# Mutating a nanobody against CTO1 family protein C17G9.12c

The site on the Schizosaccharomyces pombe CTO1 family protein C17G9.12c posed a mixed chemical problem. Its largely helical surface set aromatic and aliphatic side chains among acidic ones, so a binder had to cover nonpolar patches while leaving nearby carboxylates with water or hydrogen-bond partners.

Target sequence: MLYIVDFDETITTYDTIHLLAEAVNKPEEWSVISDKYWQEYLAWREALPHSTTLTSYLPLLGGSRYLEEASIKRIEKSQYFSGLSEGALDNIVQLITLRAGFVEFINALVPDLRVSKTIFHVLSVNWSARVIEQTLLHHTDLTADLLCVHANDFDFDTSTNTTNGRILARNASSLLMNSTDKVREFRRIVQTDAVSSPLNVVYIGDSPTDFGCLQISPISILMRSNQKYYDILSRFEDVQLVDISEFPVQKAVPGKKIIYTCSDWCAIQKAFLA

Starting nanobody: QWQLVESGGGLVQAGGSLRLSCTASGFTFSNYAMGWYRQTAGNEREWVAFIGTAGDTTYADSVKGRFTISRDNAKNTVYLQMNSLKPEDTAVYYCATHRYFGSGSYFDYWGQGTPVTVSS

Every verdict on binding came from a predicted rating of the interface, and the structures too were computed rather than measured. Residues were numbered sequentially along each chain, not by an antibody scheme. The starting nanobody was the first working design.

1. The first mutant carried F101H+G104W, both in CDR3. F101 had rested against target H18, and G104 had made no lasting contact. The pair ranked lower and was dropped. The pose shifted, with H101 hydrogen-bonding to target D15 and W104 lying against target W44, L61, P208 and Y229. Binder R99 and Y100 lost hydrogen bonds to target S31 and W30, respectively, suggesting that the new contacts came at the expense of existing ones.

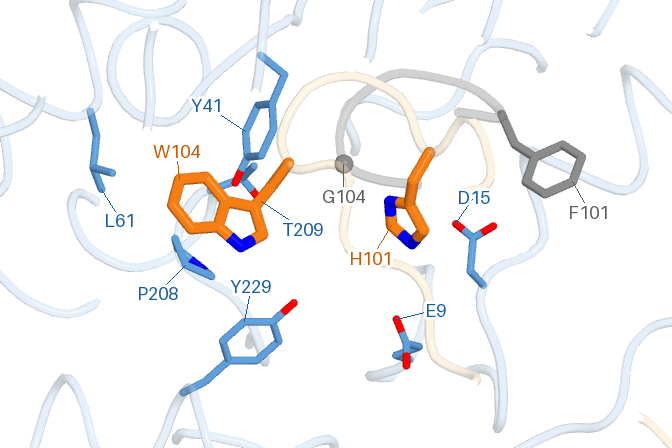
G104W+F101H near target D15, L61, P208 and Y229, with old side chains in gray, new ones in orange and target residues in blue. These views use one predicted model apiece and draw its polar contacts as dashes; only those that persist from model to model count as bonds in the text.

2. D61K+F101W changed a framework aspartate that grazed target E46 and the ring beside target H18. This mutant came out slightly ahead in the prediction and became the working design. K61 formed a backbone hydrogen bond with target E46, and W101 spread across target H18, A21, E22 and W30. Either the removal of a negative charge near a glutamate or the broader packing may have helped.

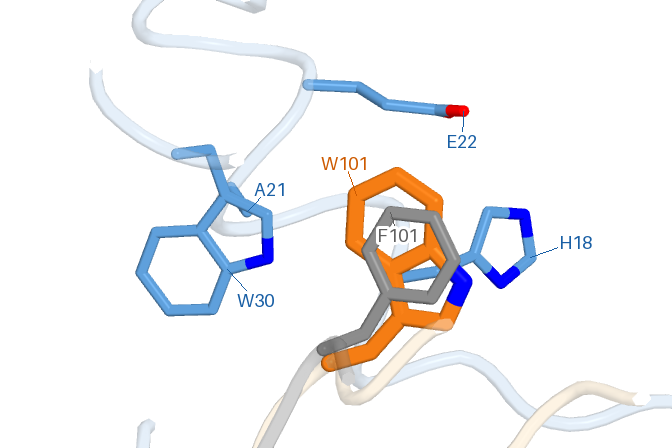
F101W beside target H18, A21, E22 and W30.

3. W101Y replaced the indole covering target H18, A21, E22 and W30 with a phenol. The ranking was essentially unchanged, and W101 stayed. Y101 kept target H18 and W30, while binder S103 gained hydrogen bonds to target E68 and the M177 backbone. Tryptophan's extra reach seemed either dispensable or offset by those bonds.

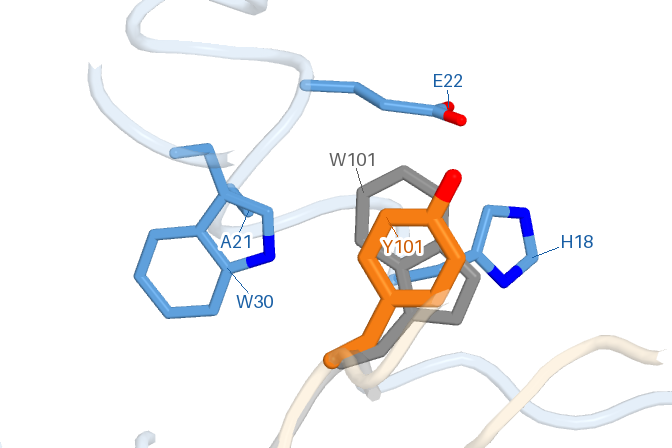
W101Y with target H18, A21, E22 and W30.

4. W101Y+G104H repeated that swap and added a side chain at the CDR3 glycine, which had no stable partner. The calculation favored neither design, so the working design stood. Y101 packed only against target H18, while H104 met target E68 and T209 and hydrogen-bonded to the M177 backbone. Gains at one position may have balanced losses at the other.

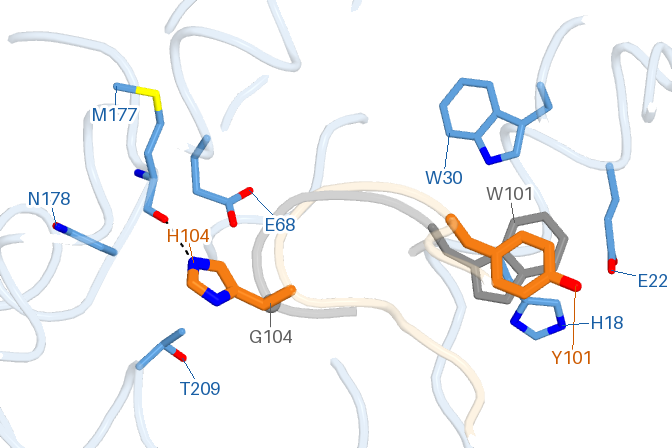
W101Y+G104H among target H18, W30, E68, M177 and T209.

5. Y59H altered a CDR2 residue with no persistent target contact. It ranked about level and was not kept. H59 also stayed clear of the target, which probably explained the indifference despite some added packing elsewhere.

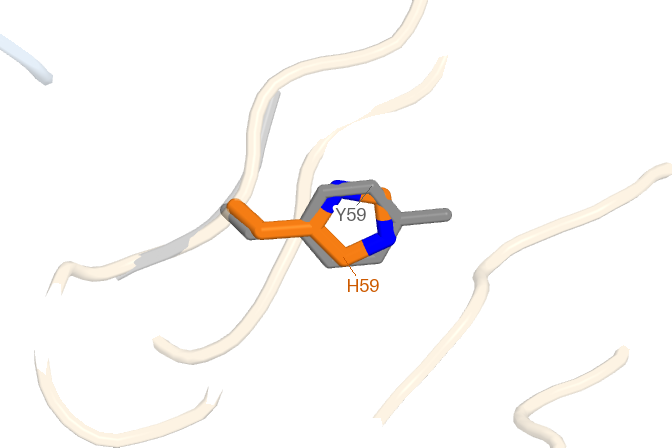
Y59H, with no target residue near enough to draw.

6. S103P+F107Y changed two CDR3 residues: S103 had leaned on target V125, and F107 had lacked a steady partner. The mutant was favored by the calculation and was carried forward. P103 nestled against target E68, V125 and W127, while Y107 packed against and hydrogen-bonded to target H18. Proline plausibly supplied nonpolar surface and stiffened the loop, and tyrosine offered a polar group, but their contributions could not be separated.

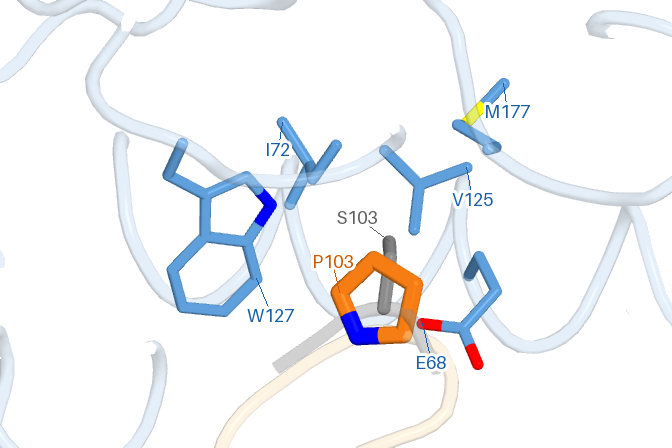
S103P beside target E68, V125, W127 and M177.

7. W101S+P103K replaced the rings lying on target H18, A21, E22 and W30 and on target E68, V125 and W127. It came out behind in the prediction and was discarded. In a shifted pose, S101 touched target D15, and K103 formed salt bridges with target D6 and D206. Binder N31 and R99 lost their hydrogen bonds to target S31. The new charge pairs apparently did not repay the lost packing and displacement.

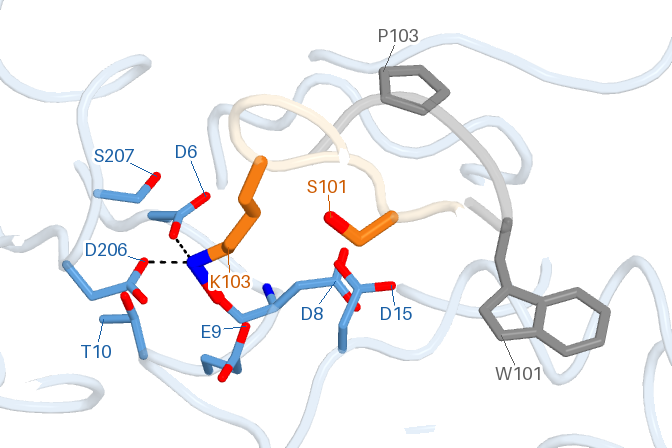
P103K+W101S near target D6, D8, D15 and D206, with the old binder laid onto the new pose.

8. N31I+G52N+P103K+Y107D spanned all three CDRs. N31 had made a backbone hydrogen bond with target S31, G52 had skimmed target D35, P103 had sat against target E68, V125 and W127, and Y107 had engaged target H18. The mutant ranked far lower and was rejected. No reliable pose emerged, so contacts could not explain the result. Trading two packed rings for charges, including an aspartate near target D15, was one possible cause.

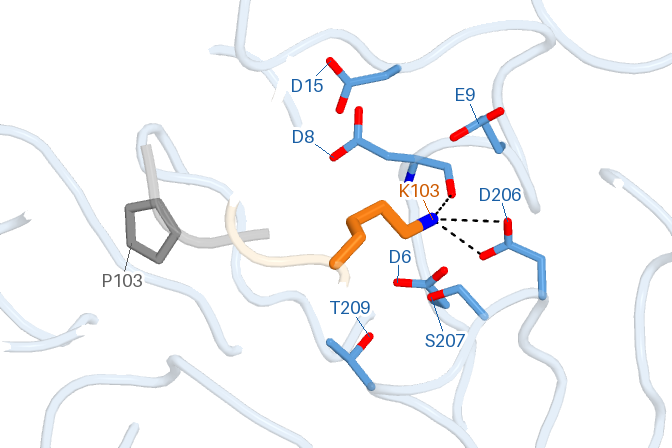
P103K near target D6, D8, E9 and D206, with the old binder overlaid on the new pose.

9. G35S+W101Y+Y106H combined a CDR1 position without lasting contacts, the indole over the target H18 and W30 patch, and a CDR3 tyrosine that hydrogen-bonded to target Y37 and packed against Y37 and W38. It was slightly inferior by the score and was set aside. S35 brushed target L42, Y101 covered target H18, A21 and W30, and H106 kept the tyrosine's contacts while adding target Y41. Binder Y100 lost its packing against target W30 and W127, which may have accounted for the small decline.

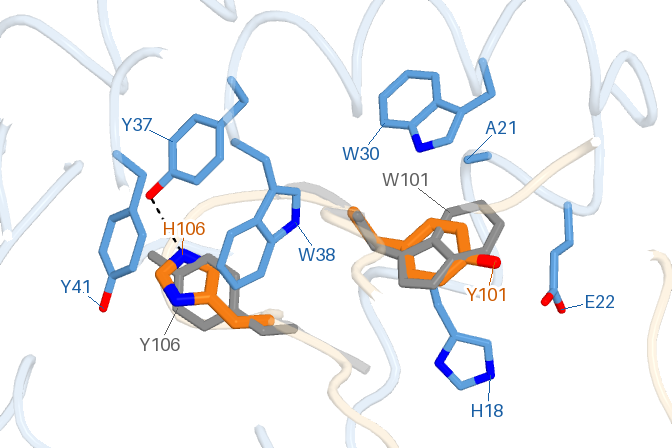
W101Y+Y106H with target H18, W30, Y37, W38 and Y41.

10. G35A+W101Y+Y106H+Y107W revisited those three positions and also replaced the tyrosine bonded to target H18. This combination ranked slightly higher and became the working design. Y101 and H106 made the same contacts as in the previous mutant, and A35 had no steady partner. W107 lay against target H18 and hydrogen-bonded to D15, while binder P103 gained target M177 and binder Y100 kept its packing. The contrast with mutant 9 pointed to alanine rather than serine at 35, tryptophan at 107, or both.

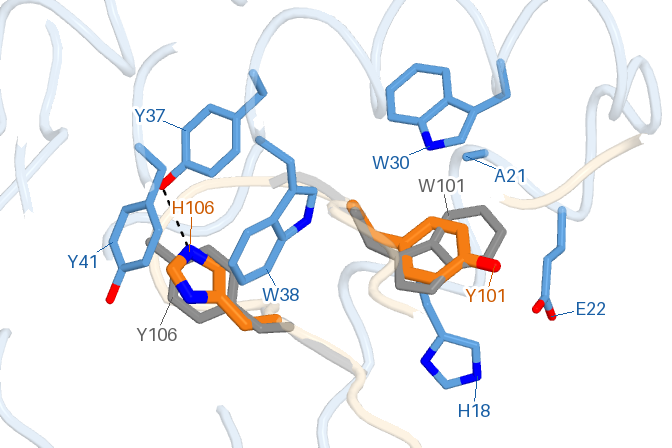
W101Y+Y106H among target H18, A21, W30, Y37, W38 and Y41.

11. A33N+Y101W+W107Y changed a CDR1 alanine at the edge of target D35 and exchanged the two rings next to target H18. The prediction was a near tie, and nothing was adopted. N33 hydrogen-bonded to target D35, W101 regained target E22, and Y107 kept the bond to target D15. Losses elsewhere, including binder T53 packing against target D35 and the bond from binder R99 to the target P27 backbone, may have cancelled any gain.

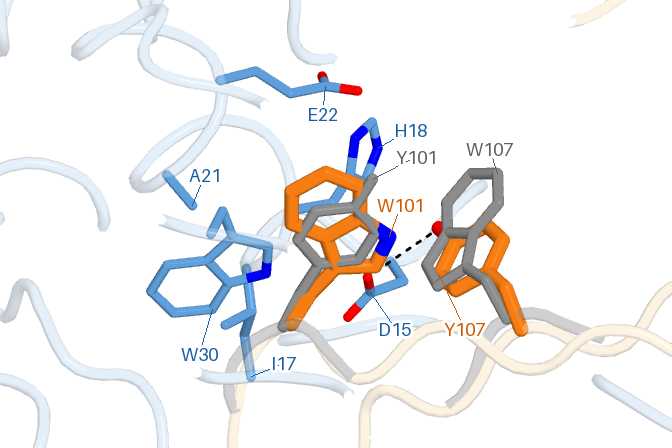
Y101W+W107Y beside target D15, H18, E22 and W30.

12. W107Y+D108Q+Y109H altered the end of CDR3, where W107 had engaged target D15 and H18, D108 had scarcely reached target W38, and Y109 had made no regular contact. It ranked alongside the working design, which was retained. Y107 kept both partners, Q108 settled against target W38, and H109 found no partner. Tyrosine seemed able to stand in for tryptophan at 107, since both offered a ring and a hydrogen-bond donor.

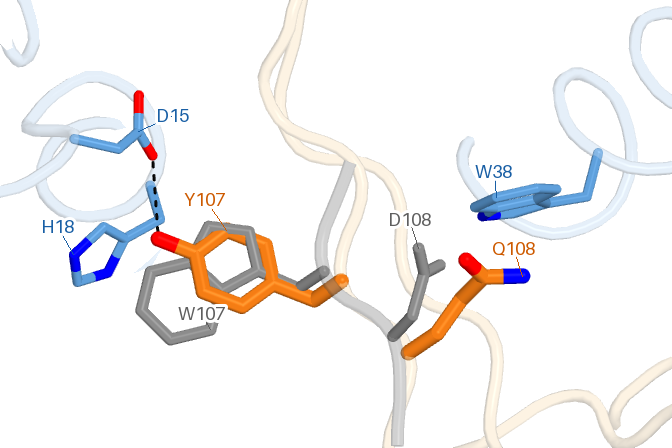
W107Y+D108Q with target D15, H18 and W38.

13. A54Y+P103H+W107I replaced a CDR2 alanine grazing target D35, the proline against target E68, V125, W127 and M177, and the indole at target D15 and H18. The calculation strongly disfavored it, and it was dropped. Y54 touched target V32. H103 packed against target I17 and V125 and made backbone hydrogen bonds with Y37 and E68, but left W127 and M177. I107 kept target H18 without bonding to D15, and binder R99 lost its bonds to target P27 and S31. These losses probably mattered, though no single mutation could be blamed.

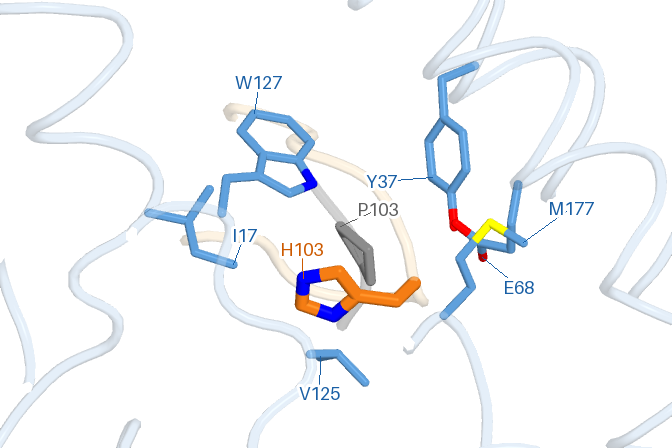
P103H among target I17, Y37, E68, V125, W127 and M177.

14. W107Y+D108Q changed the ring at target D15 and H18 and the aspartate bordering target W38, leaving binder Y109 alone. It was neither superior nor inferior by the score and was not kept. Y107 again bonded to target D15, and Q108 packed against target W38. The resemblance to mutant 12 suggested that Y109H had mattered little.

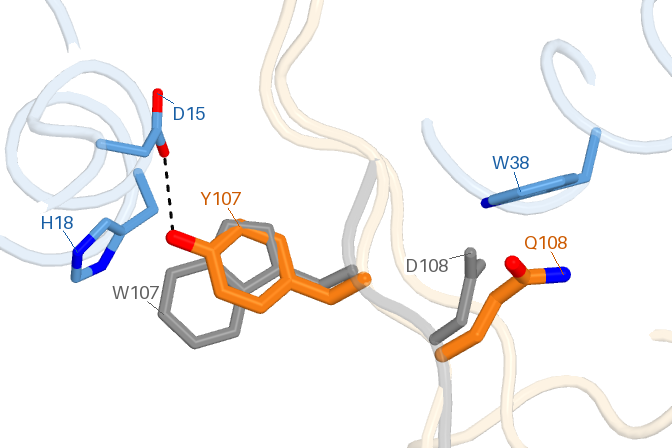
W107Y+D108Q beside target D15, H18 and W38.

The best design overall was mutant 10, carrying G35A+D61K+F101Y+S103P+Y106H+F107W relative to the start. It ranked far higher than the starting nanobody, and its interface was predicted with confidence.

Final sequence: QWQLVESGGGLVQAGGSLRLSCTASGFTFSNYAMAWYRQTAGNEREWVAFIGTAGDTTYAKSVKGRFTISRDNAKNTVYLQMNSLKPEDTAVYYCATHRYYGPGSHWDYWGQGTPVTVSS

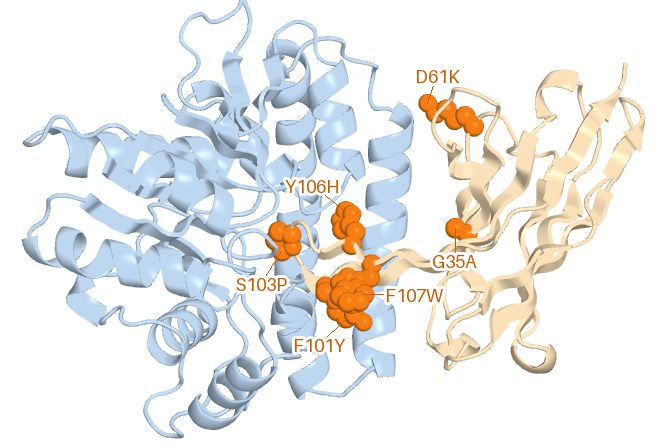
The whole final complex, with the target in pale blue, the binder in pale orange and side chains that differ from the start as orange spheres.

The predictions favored a ring-rich CDR3. Binder Y100, never mutated, lay among target W30, S34, Y37, E68, S71 and W127. Around it, the higher-ranking designs had tyrosine or tryptophan at 101 over target H18 and W30, and a compact proline at 103 against target V125 and W127. They also had a polar ring at 106 for target Y37 and W38, and an aromatic hydrogen-bond donor at 107 for target D15 and H18. Binder W47, F50 and H98 covered the target helix around W38 and L42, while binder N31, T53, D56, K61 and R99 supplied hydrogen bonds.

The calculation disfavored combinations with lysine or histidine at 103, a nonaromatic residue at 101 or 107, or tryptophan at 104, although none of these was tested alone. Extra contacts, even salt bridges, brought no predicted advantage when the pose shifted or binder R99 lost its hold on target S31.